Client: The target is a tRNA-ribosyltransferase family protein from an uncultured Fibrobacter species, possibly just one domain: MKTPPPPTLQCRGVGTPWNLPELIKRGVDMFDCILPAKNAQDGLVYTSRGVLRYKNAKFADDNRPLDPECDCHCCRNYTRAYVRHLFKTKEPLGWTLSTLHNLHFYLHLMQQARDHIEAGDFEDWSDKIIPQLQQEAE

The starting design is an 82-residue minibinder: RRRLLERLRGRWRLRMSVRVRGGEPLPLRSLEELEEFVMAFDPSRSSENGFRVRMRLPPVDAEDDDAAPFSIMISVEYDDDQ

Backbone model:
């Protein structure tokens, strides 16, 4: 007769990039997040410099990638102005590129967390990255 | 204290998979495969909140030998009748 596994700690209804380092530090072992795809519907992506709401008019002629430090397919091949145009014309590619970017960002952030746990400086890294993720990207 | 963080060292492996409608997970071997899946995904064939990311970390009380690999699972709710 198999015994049940020990209880695990789960956290639902969270999962912004700035929540993840704290959840890791607190030992949360599973969380669900719809934000990468859901926020893409609203023209919101996460970047190394914070939240980018690319539908804003100030990005209409911005020829930078969504995140200049990102190497996802979207950031290698498309600009903020182009993704904004796709969003405004309701082209499905706009959602696709934004979702792809957000998933890549989340996975890269988790890899960074792993690297800093391995290096022994996770708490210092976490303290620096959280406010950087929460700001508005220029 | 900070013993959880020490237990995670050397035990994390990134695993990715996709699951449609609660079916069996199909492994994704790289970020490039994840990108290919998303590029091929037709958003009109899924519910508004059907594209979910689930992330799993090793349990808090696991010994280093018993720590489960870190895994990420992307669950897609896909409704044929949309």
């Amino acid at each position: 007769m198999k015994t049940p596994p020990p209880p695990t700690l789960q956290c639902r209804g969270v999962g912004t990039p700035w929540n993840l380092p704290e959840l890791i530090k607190r030992g949360v072992d599973m969380f669900d997040c719809i934000l990468p795809a859901k926020n893409a519907q609203d023209g919101l992506v996460y970047t190394s410099r914070g939240v980018l709401r690319y539908k804003n008019a100030k990005f209409a002629d911005d020829n930078r990638p969504l995140d200049p430090e990102c190497d996802c397919h979207c950031c290698r091949n498309y600009t903020r102005a182009y993704v904004r145009h796709l969003f405004k014309t309701k082209e499905p590619l706009g959602w696709t590129l934004s979702t792809l970017h957000n998933l890549h960002f989340y996975l890269h952030l988790m890899q960074q967390a792993r690297d800093h746990i391995e290096a022994g400086d996770f708490e210092d890294w976490s303290d620096k990255i959280i406010p950087q993720l929460q700001q508005e990207a220029e | 204290r900070r013993r959880l963080l020490e237990r995670l060292r050397g035990r994390w492996r990134l695993r990715m998979s996709v699951r449609v409608r609660g079916g069996e997970p199909l492994p994704l071997r790289s970020l490039e495969e994840l990108e290919e899946f998303v590029m091929a995904f037709d958003p009109s064939r899924s519910s508004e909140n059907g594209f979910r990311v689930r992330m799993r970390l090793p349990p808090v009380d696991a010994e280093d030998d018993d720590a489960a690999p870190f895994s990420i699972m992307i669950s897609v709710e896909y409704d044929d009748d949309q």

What is the site like?

Consultant: All structures and binding effects here are inferred by computation, not observed. The target offers a largely hydrophobic helical face, including Leu100, Leu103, Leu107 and Met110, beside an exposed strand edge around Phe31. The binder's second strand pairs with that edge, while its first two helices lie against the target's helices.

Client: Each round mutates the best binder so far, the parent. What does S75A do in round one?

Consultant: Predicted binding is essentially unchanged, so the parent stays. Neither serine nor alanine at this third-strand position keeps contact with the target.

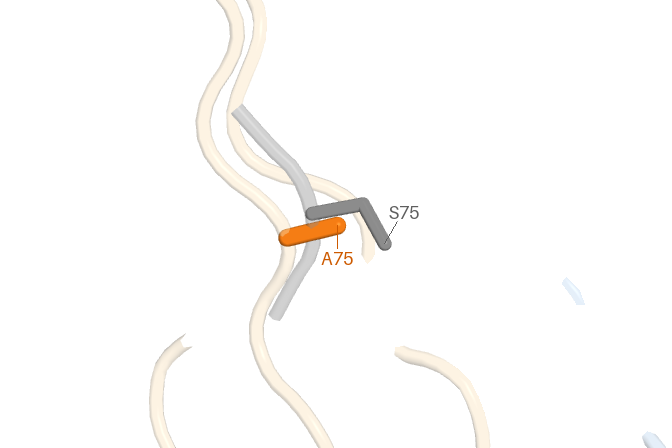
S75A, with no target residue near enough to draw; close-ups show old side chains in gray, new ones in orange and target residues in blue. Each close-up shows one of several predicted models, with close polar atoms joined by dashes; the discussion ignores those that don't recur across predictions.

Client: What about L34K, V53N and F70V?

Consultant: They are strongly disfavored by the calculation, and no reliable pose emerges. In the parent, Leu34, Val53 and Phe70 touch the target's Leu103, Pro36 and Met110, respectively. Making these hydrophobic groups charged, polar or smaller could each contribute.

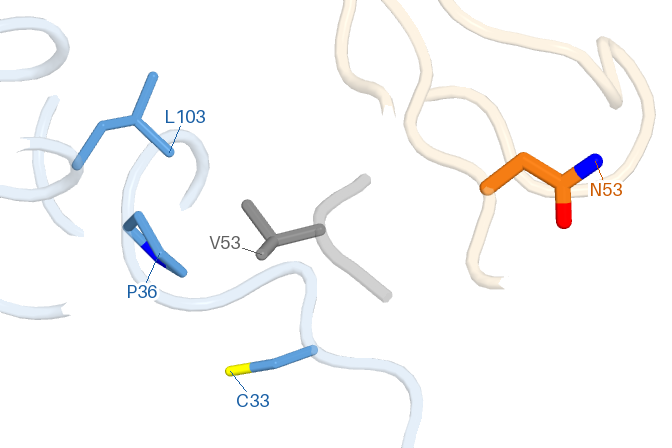
V53N overlaid on the parent's pose, with target Cys33, Pro36 and Leu103.

Client: And E48D with L57P?

Consultant: The pair ranks lower. Binder loop position 48 has no lasting contact either way. Binder Leu57, however, touches target Ile24 and Val28 and forms a backbone hydrogen bond with target Asp29. Proline loses all of this and the pose shifts. Lacking a backbone NH, it is the likelier culprit.

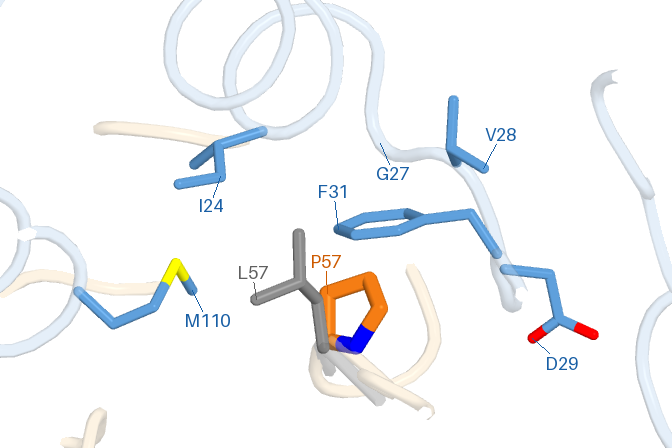
L57P, with target Ile24, Val28, Asp29 and Phe31.

Client: How does L4E fare?

Consultant: It is predicted to be tolerated, without gain. The binder's Leu4, in its first helix, only grazes target Ile24, Lys25 and Gly27, so glutamate probably gives up little by losing touch.

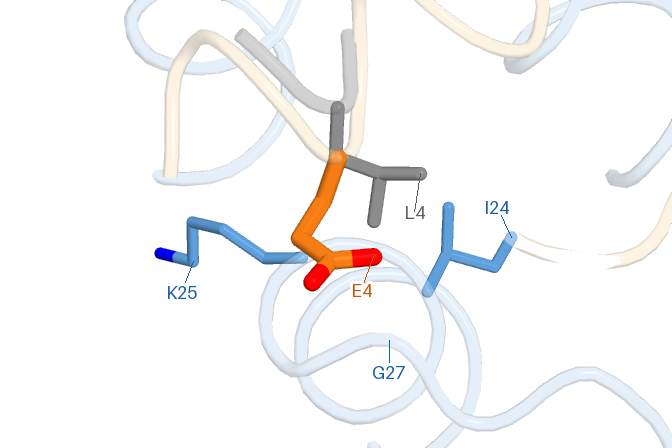
L4E, with target Ile24, Lys25 and Gly27.

Client: What of L5I, L31E and I72Q?

Consultant: Predicted affinity decreases, and the binder's placement becomes uncertain. The parent's Leu5 meets target Ile117 and Phe122, while its Leu31 and Ile72 both reach target Leu107. Polar groups beside that leucine may be costly, but the three effects cannot be separated.

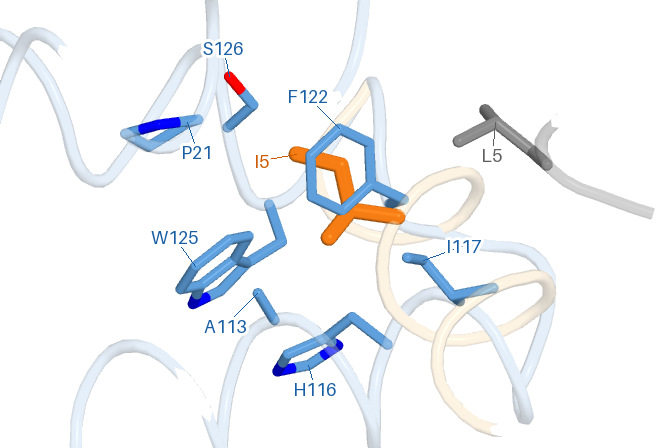
L5I superimposed on the parent's pose, with target Ile117 and Phe122 among its neighbors.

Client: What happens with L8P and M16Q?

Consultant: They rank about level with the parent, which stays. The binder's first-helix Leu8 loses target Ile117, and its first-strand Met16 loses target Leu107. The pose shifts, bringing binder Leu57 to target Met110 and binder Pro58 to target Arg114, which may compensate.

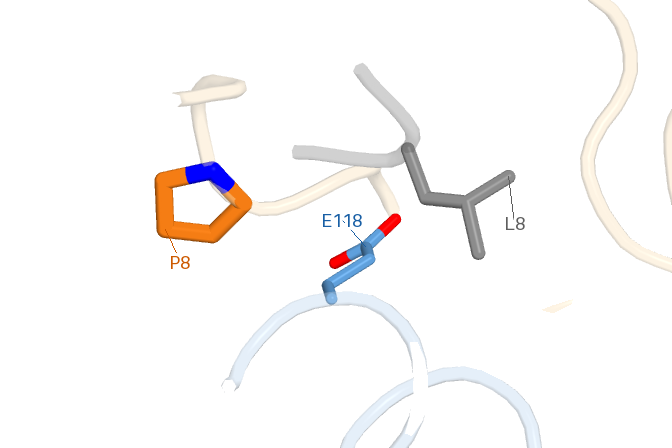
L8P near target Glu118, with the parent overlaid on the new pose.

Client: And P43G with M55D?

Consultant: That pair is predicted to be damaging, leaving no dependable pose. The parent's Pro43 rests against target Trp95, and its Met55 sits among target Leu20, Phe31 and Met110. Burying aspartate there would be expensive, though glycine could also loosen the binder's loop.

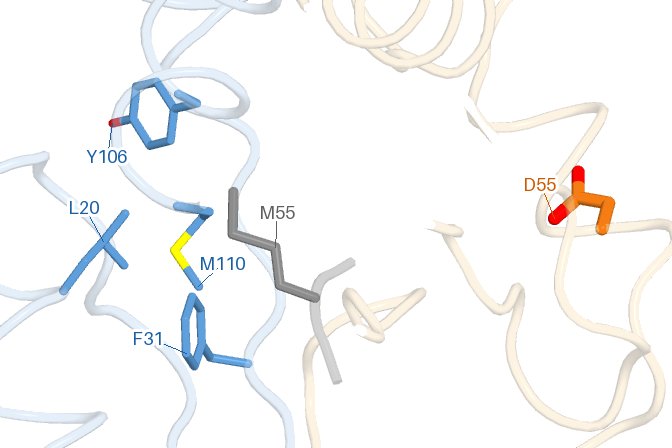
M55D placed on the parent's pose, with target Leu20, Phe31, Tyr106 and Met110.

Client: What about L4W and L57N?

Consultant: Predicted binding is reduced, and the arrangement is uncertain. Tryptophan adds bulk at the binder's marginal position 4, while asparagine makes position 57 polar where leucine meets target Ile24 and Val28. Either could matter.

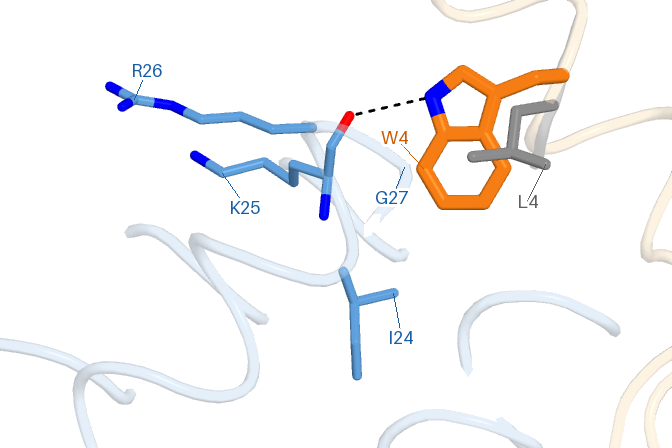
L4W, with target Ile24, Lys25, Arg26 and Gly27.

Client: How does L34I do?

Consultant: It ranks lower. This second-helix binder residue trades contact with target Leu103 for Leu107. Isoleucine branches closer to the backbone and suits helices less well, so shape may count as well as hydrophobicity.

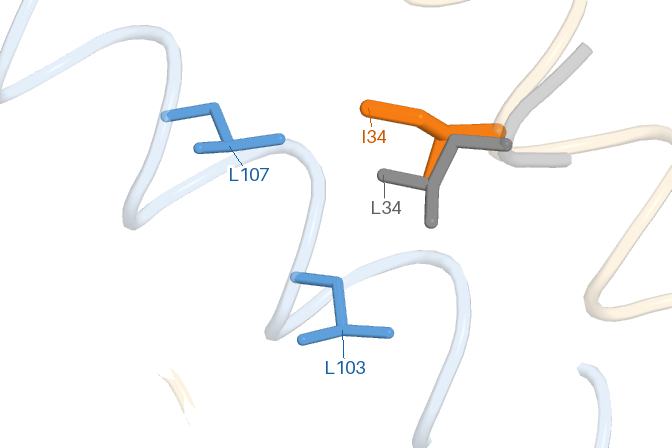
L34I, with target Leu103 and Leu107.

Client: And L31S with M73T?

Consultant: The calculation favors them, and this becomes the parent. Binder Leu31 lies against target His104 and Leu107, whereas serine only brushes Leu107. Binder position 73, in the third strand, has no persistent contact before or after. The contacts do not explain the gain.

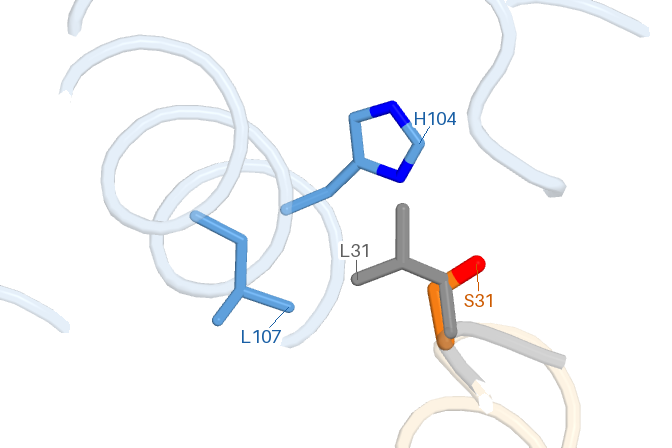
L31S, with target His104 and Leu107.

Client: What do F51R and R52S do?

Consultant: Predicted affinity decreases sharply, with no credible pose. The parent's Phe51 nestles among target Ala37, Trp95, Thr99 and Leu103, and its Arg52 forms a salt bridge with target Asp32. Putting charge into that mostly nonpolar patch while removing the bridge plausibly explains the loss.

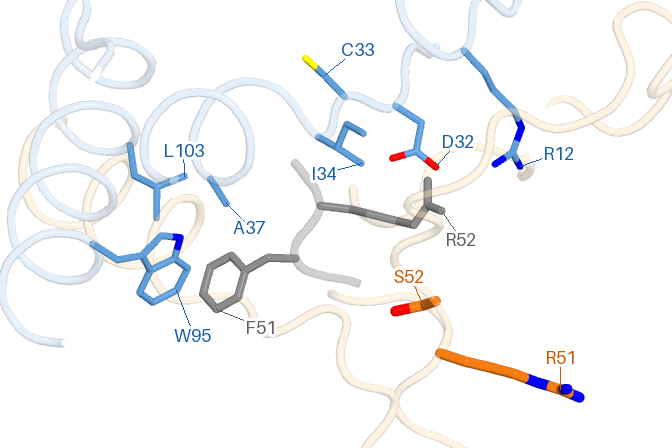
F51R and R52S overlaid on the parent's pose, with target Asp32, Ile34, Ala37, Trp95 and Leu103.

Client: What about R54E?

Consultant: It is predicted to be advantageous and is carried forward. Binder Arg54 touches target Met30 and forms a salt bridge with target Asp32; glutamate keeps neither contact. The pose shifts, and the binder's third strand now pairs with the target's edge in place of the second. Binder Glu35 gains a salt bridge to target Arg76, while binder Phe41 and Pro43 leave target Trp95. Repulsion from Asp32 may tip the binder into this better-ranked arrangement.

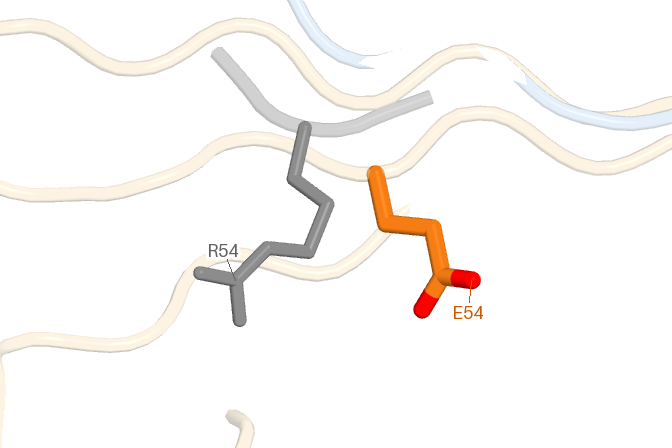
R54E with the parent overlaid on the new pose, and no target residue near enough to draw.

Client: And M55R?

Consultant: It is predicted to be severely damaging, and no trustworthy pose remains. Binder Met55 now lies against target Tyr106, Leu107 and Met110. As with aspartate earlier, a charge probably fits poorly in such hydrophobic surroundings.

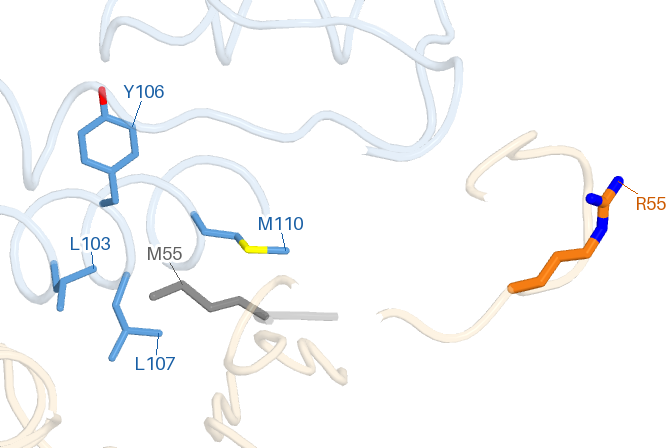
M55R superimposed on the parent's pose, with target Leu103, Tyr106, Leu107 and Met110.

Client: How about S31F and T73L?

Consultant: Predicted binding is about unchanged, so neither is kept. Phenylalanine makes fuller contact with target His104 and Leu107 and reaches Gln111, but hydrogen bonds elsewhere to target His104 and Asp32 disappear. Binder position 73 holds target Phe31 and Cys33 through its backbone, which leucine does as well as threonine.

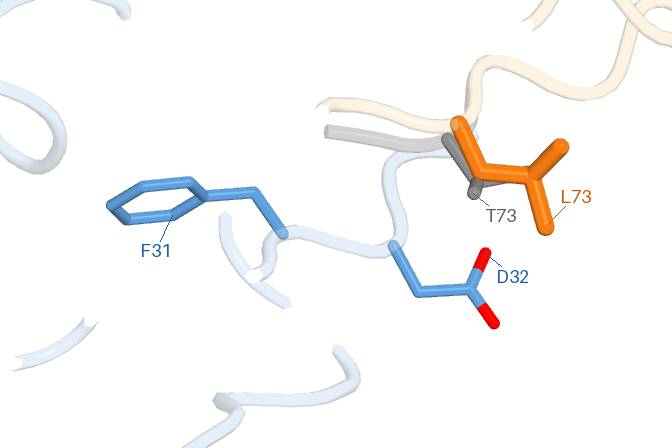
T73L, with target Phe31 and Asp32.

Client: What of E35T, L57F and I72P?

Consultant: They rank far lower, and the pose moves. Threonine loses binder Glu35's salt bridge to target Arg76 and hydrogen bonds to target His73 and His104. Binder position 57 leaves target Met110 and Arg114 for Ile24. Proline loses binder Ile72's contacts with target Phe31, Tyr106 and Met110, and may distort the pairing strand. The blame cannot be divided.

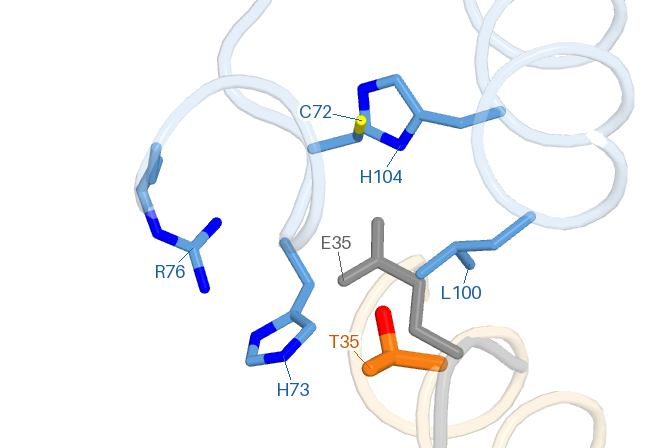
E35T, with target Cys72, His73, Arg76, Leu100 and His104.

Client: And W12L, S71T and I72L?

Consultant: Predicted binding is improved, giving a new parent. Binder loop position 12 moves from target Arg114, Ile117 and Glu118 to Leu107, and binder Arg13 gains backbone hydrogen bonds to target Gln111 and Arg114, despite the nearby like charge. Binder Thr71 keeps the strand pairing and adds contact with target Met30. Binder Leu72 retains target Phe31 and Met110, exchanging Tyr106 for Leu20. A snugger fit is plausible, but no single mutation can take the credit.

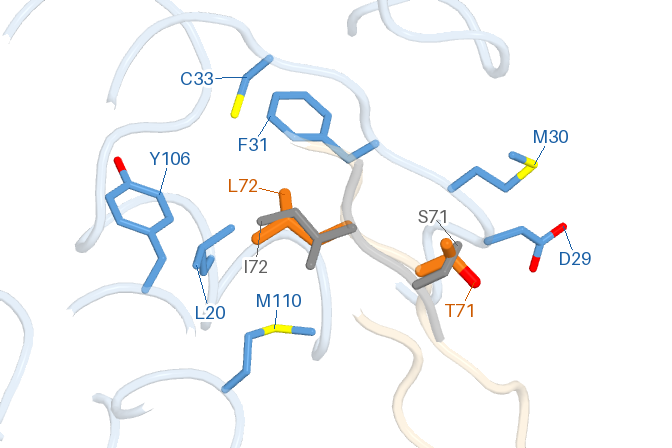
I72L and S71T, with target Leu20, Asp29, Met30, Phe31, Tyr106 and Met110.

Client: What does S75A do in this parent?

Consultant: It is predicted to be neutral and is not kept. Binder position 75 now has a backbone hydrogen bond to target Cys33, which alanine preserves. Its added contact with target Ile34 brings no evident benefit.

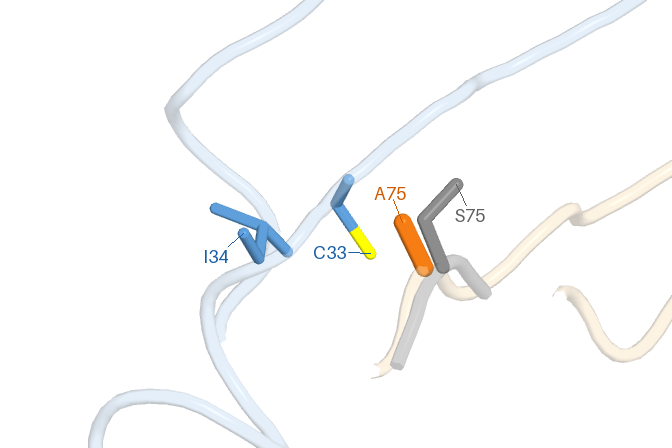
S75A, with target Cys33 and Ile34.

Client: Which design is best overall?

Consultant: The one carrying W12L, L31S, R54E, S71T, I72L and M73T. It ranks far higher than the start, with a confidently predicted interface: RRRLLERLRGRLRLRMSVRVRGGEPLPLRSSEELEEFVMAFDPSRSSENGFRVEMRLPPVDAEDDDAAPFTLTISVEYDDDQ

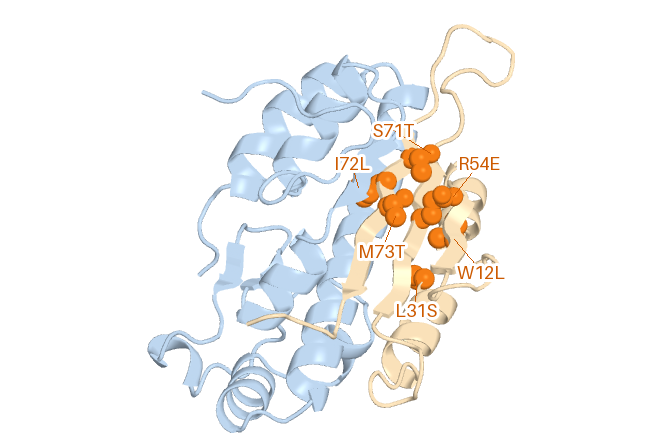
The final complex, with the target pale blue, the binder pale orange and side chains that differ from the start as orange spheres.

Client: So what does this target want?

Consultant: The predictions favor a strand paired with the target's edge from Asp29 to Cys33, here through the backbones of binder Thr71, Thr73 and Ser75. Side chains at 73 and 75 have some latitude.

Beside it, they favor hydrophobic cover: binder Phe70 and Leu72 around target Leu20 and Phe31, binder Met55 and Leu57 on target Met110, and binder Leu34, Phe51 and Val53 on target Leu103. Binder Ile74 and Val76 extend that cover. Binder Glu35 supplies hydrogen bonds to target His73 and His104, and glutamate ranks above arginine at binder position 54.

They disfavor charge at binder position 55 and isoleucine at 34. Prolines in the pairing strand and polar replacements at the hydrophobic positions also look risky, although that evidence comes from combined mutations. Extra contact alone, as at binder positions 31 and 75, does not ensure better predicted binding.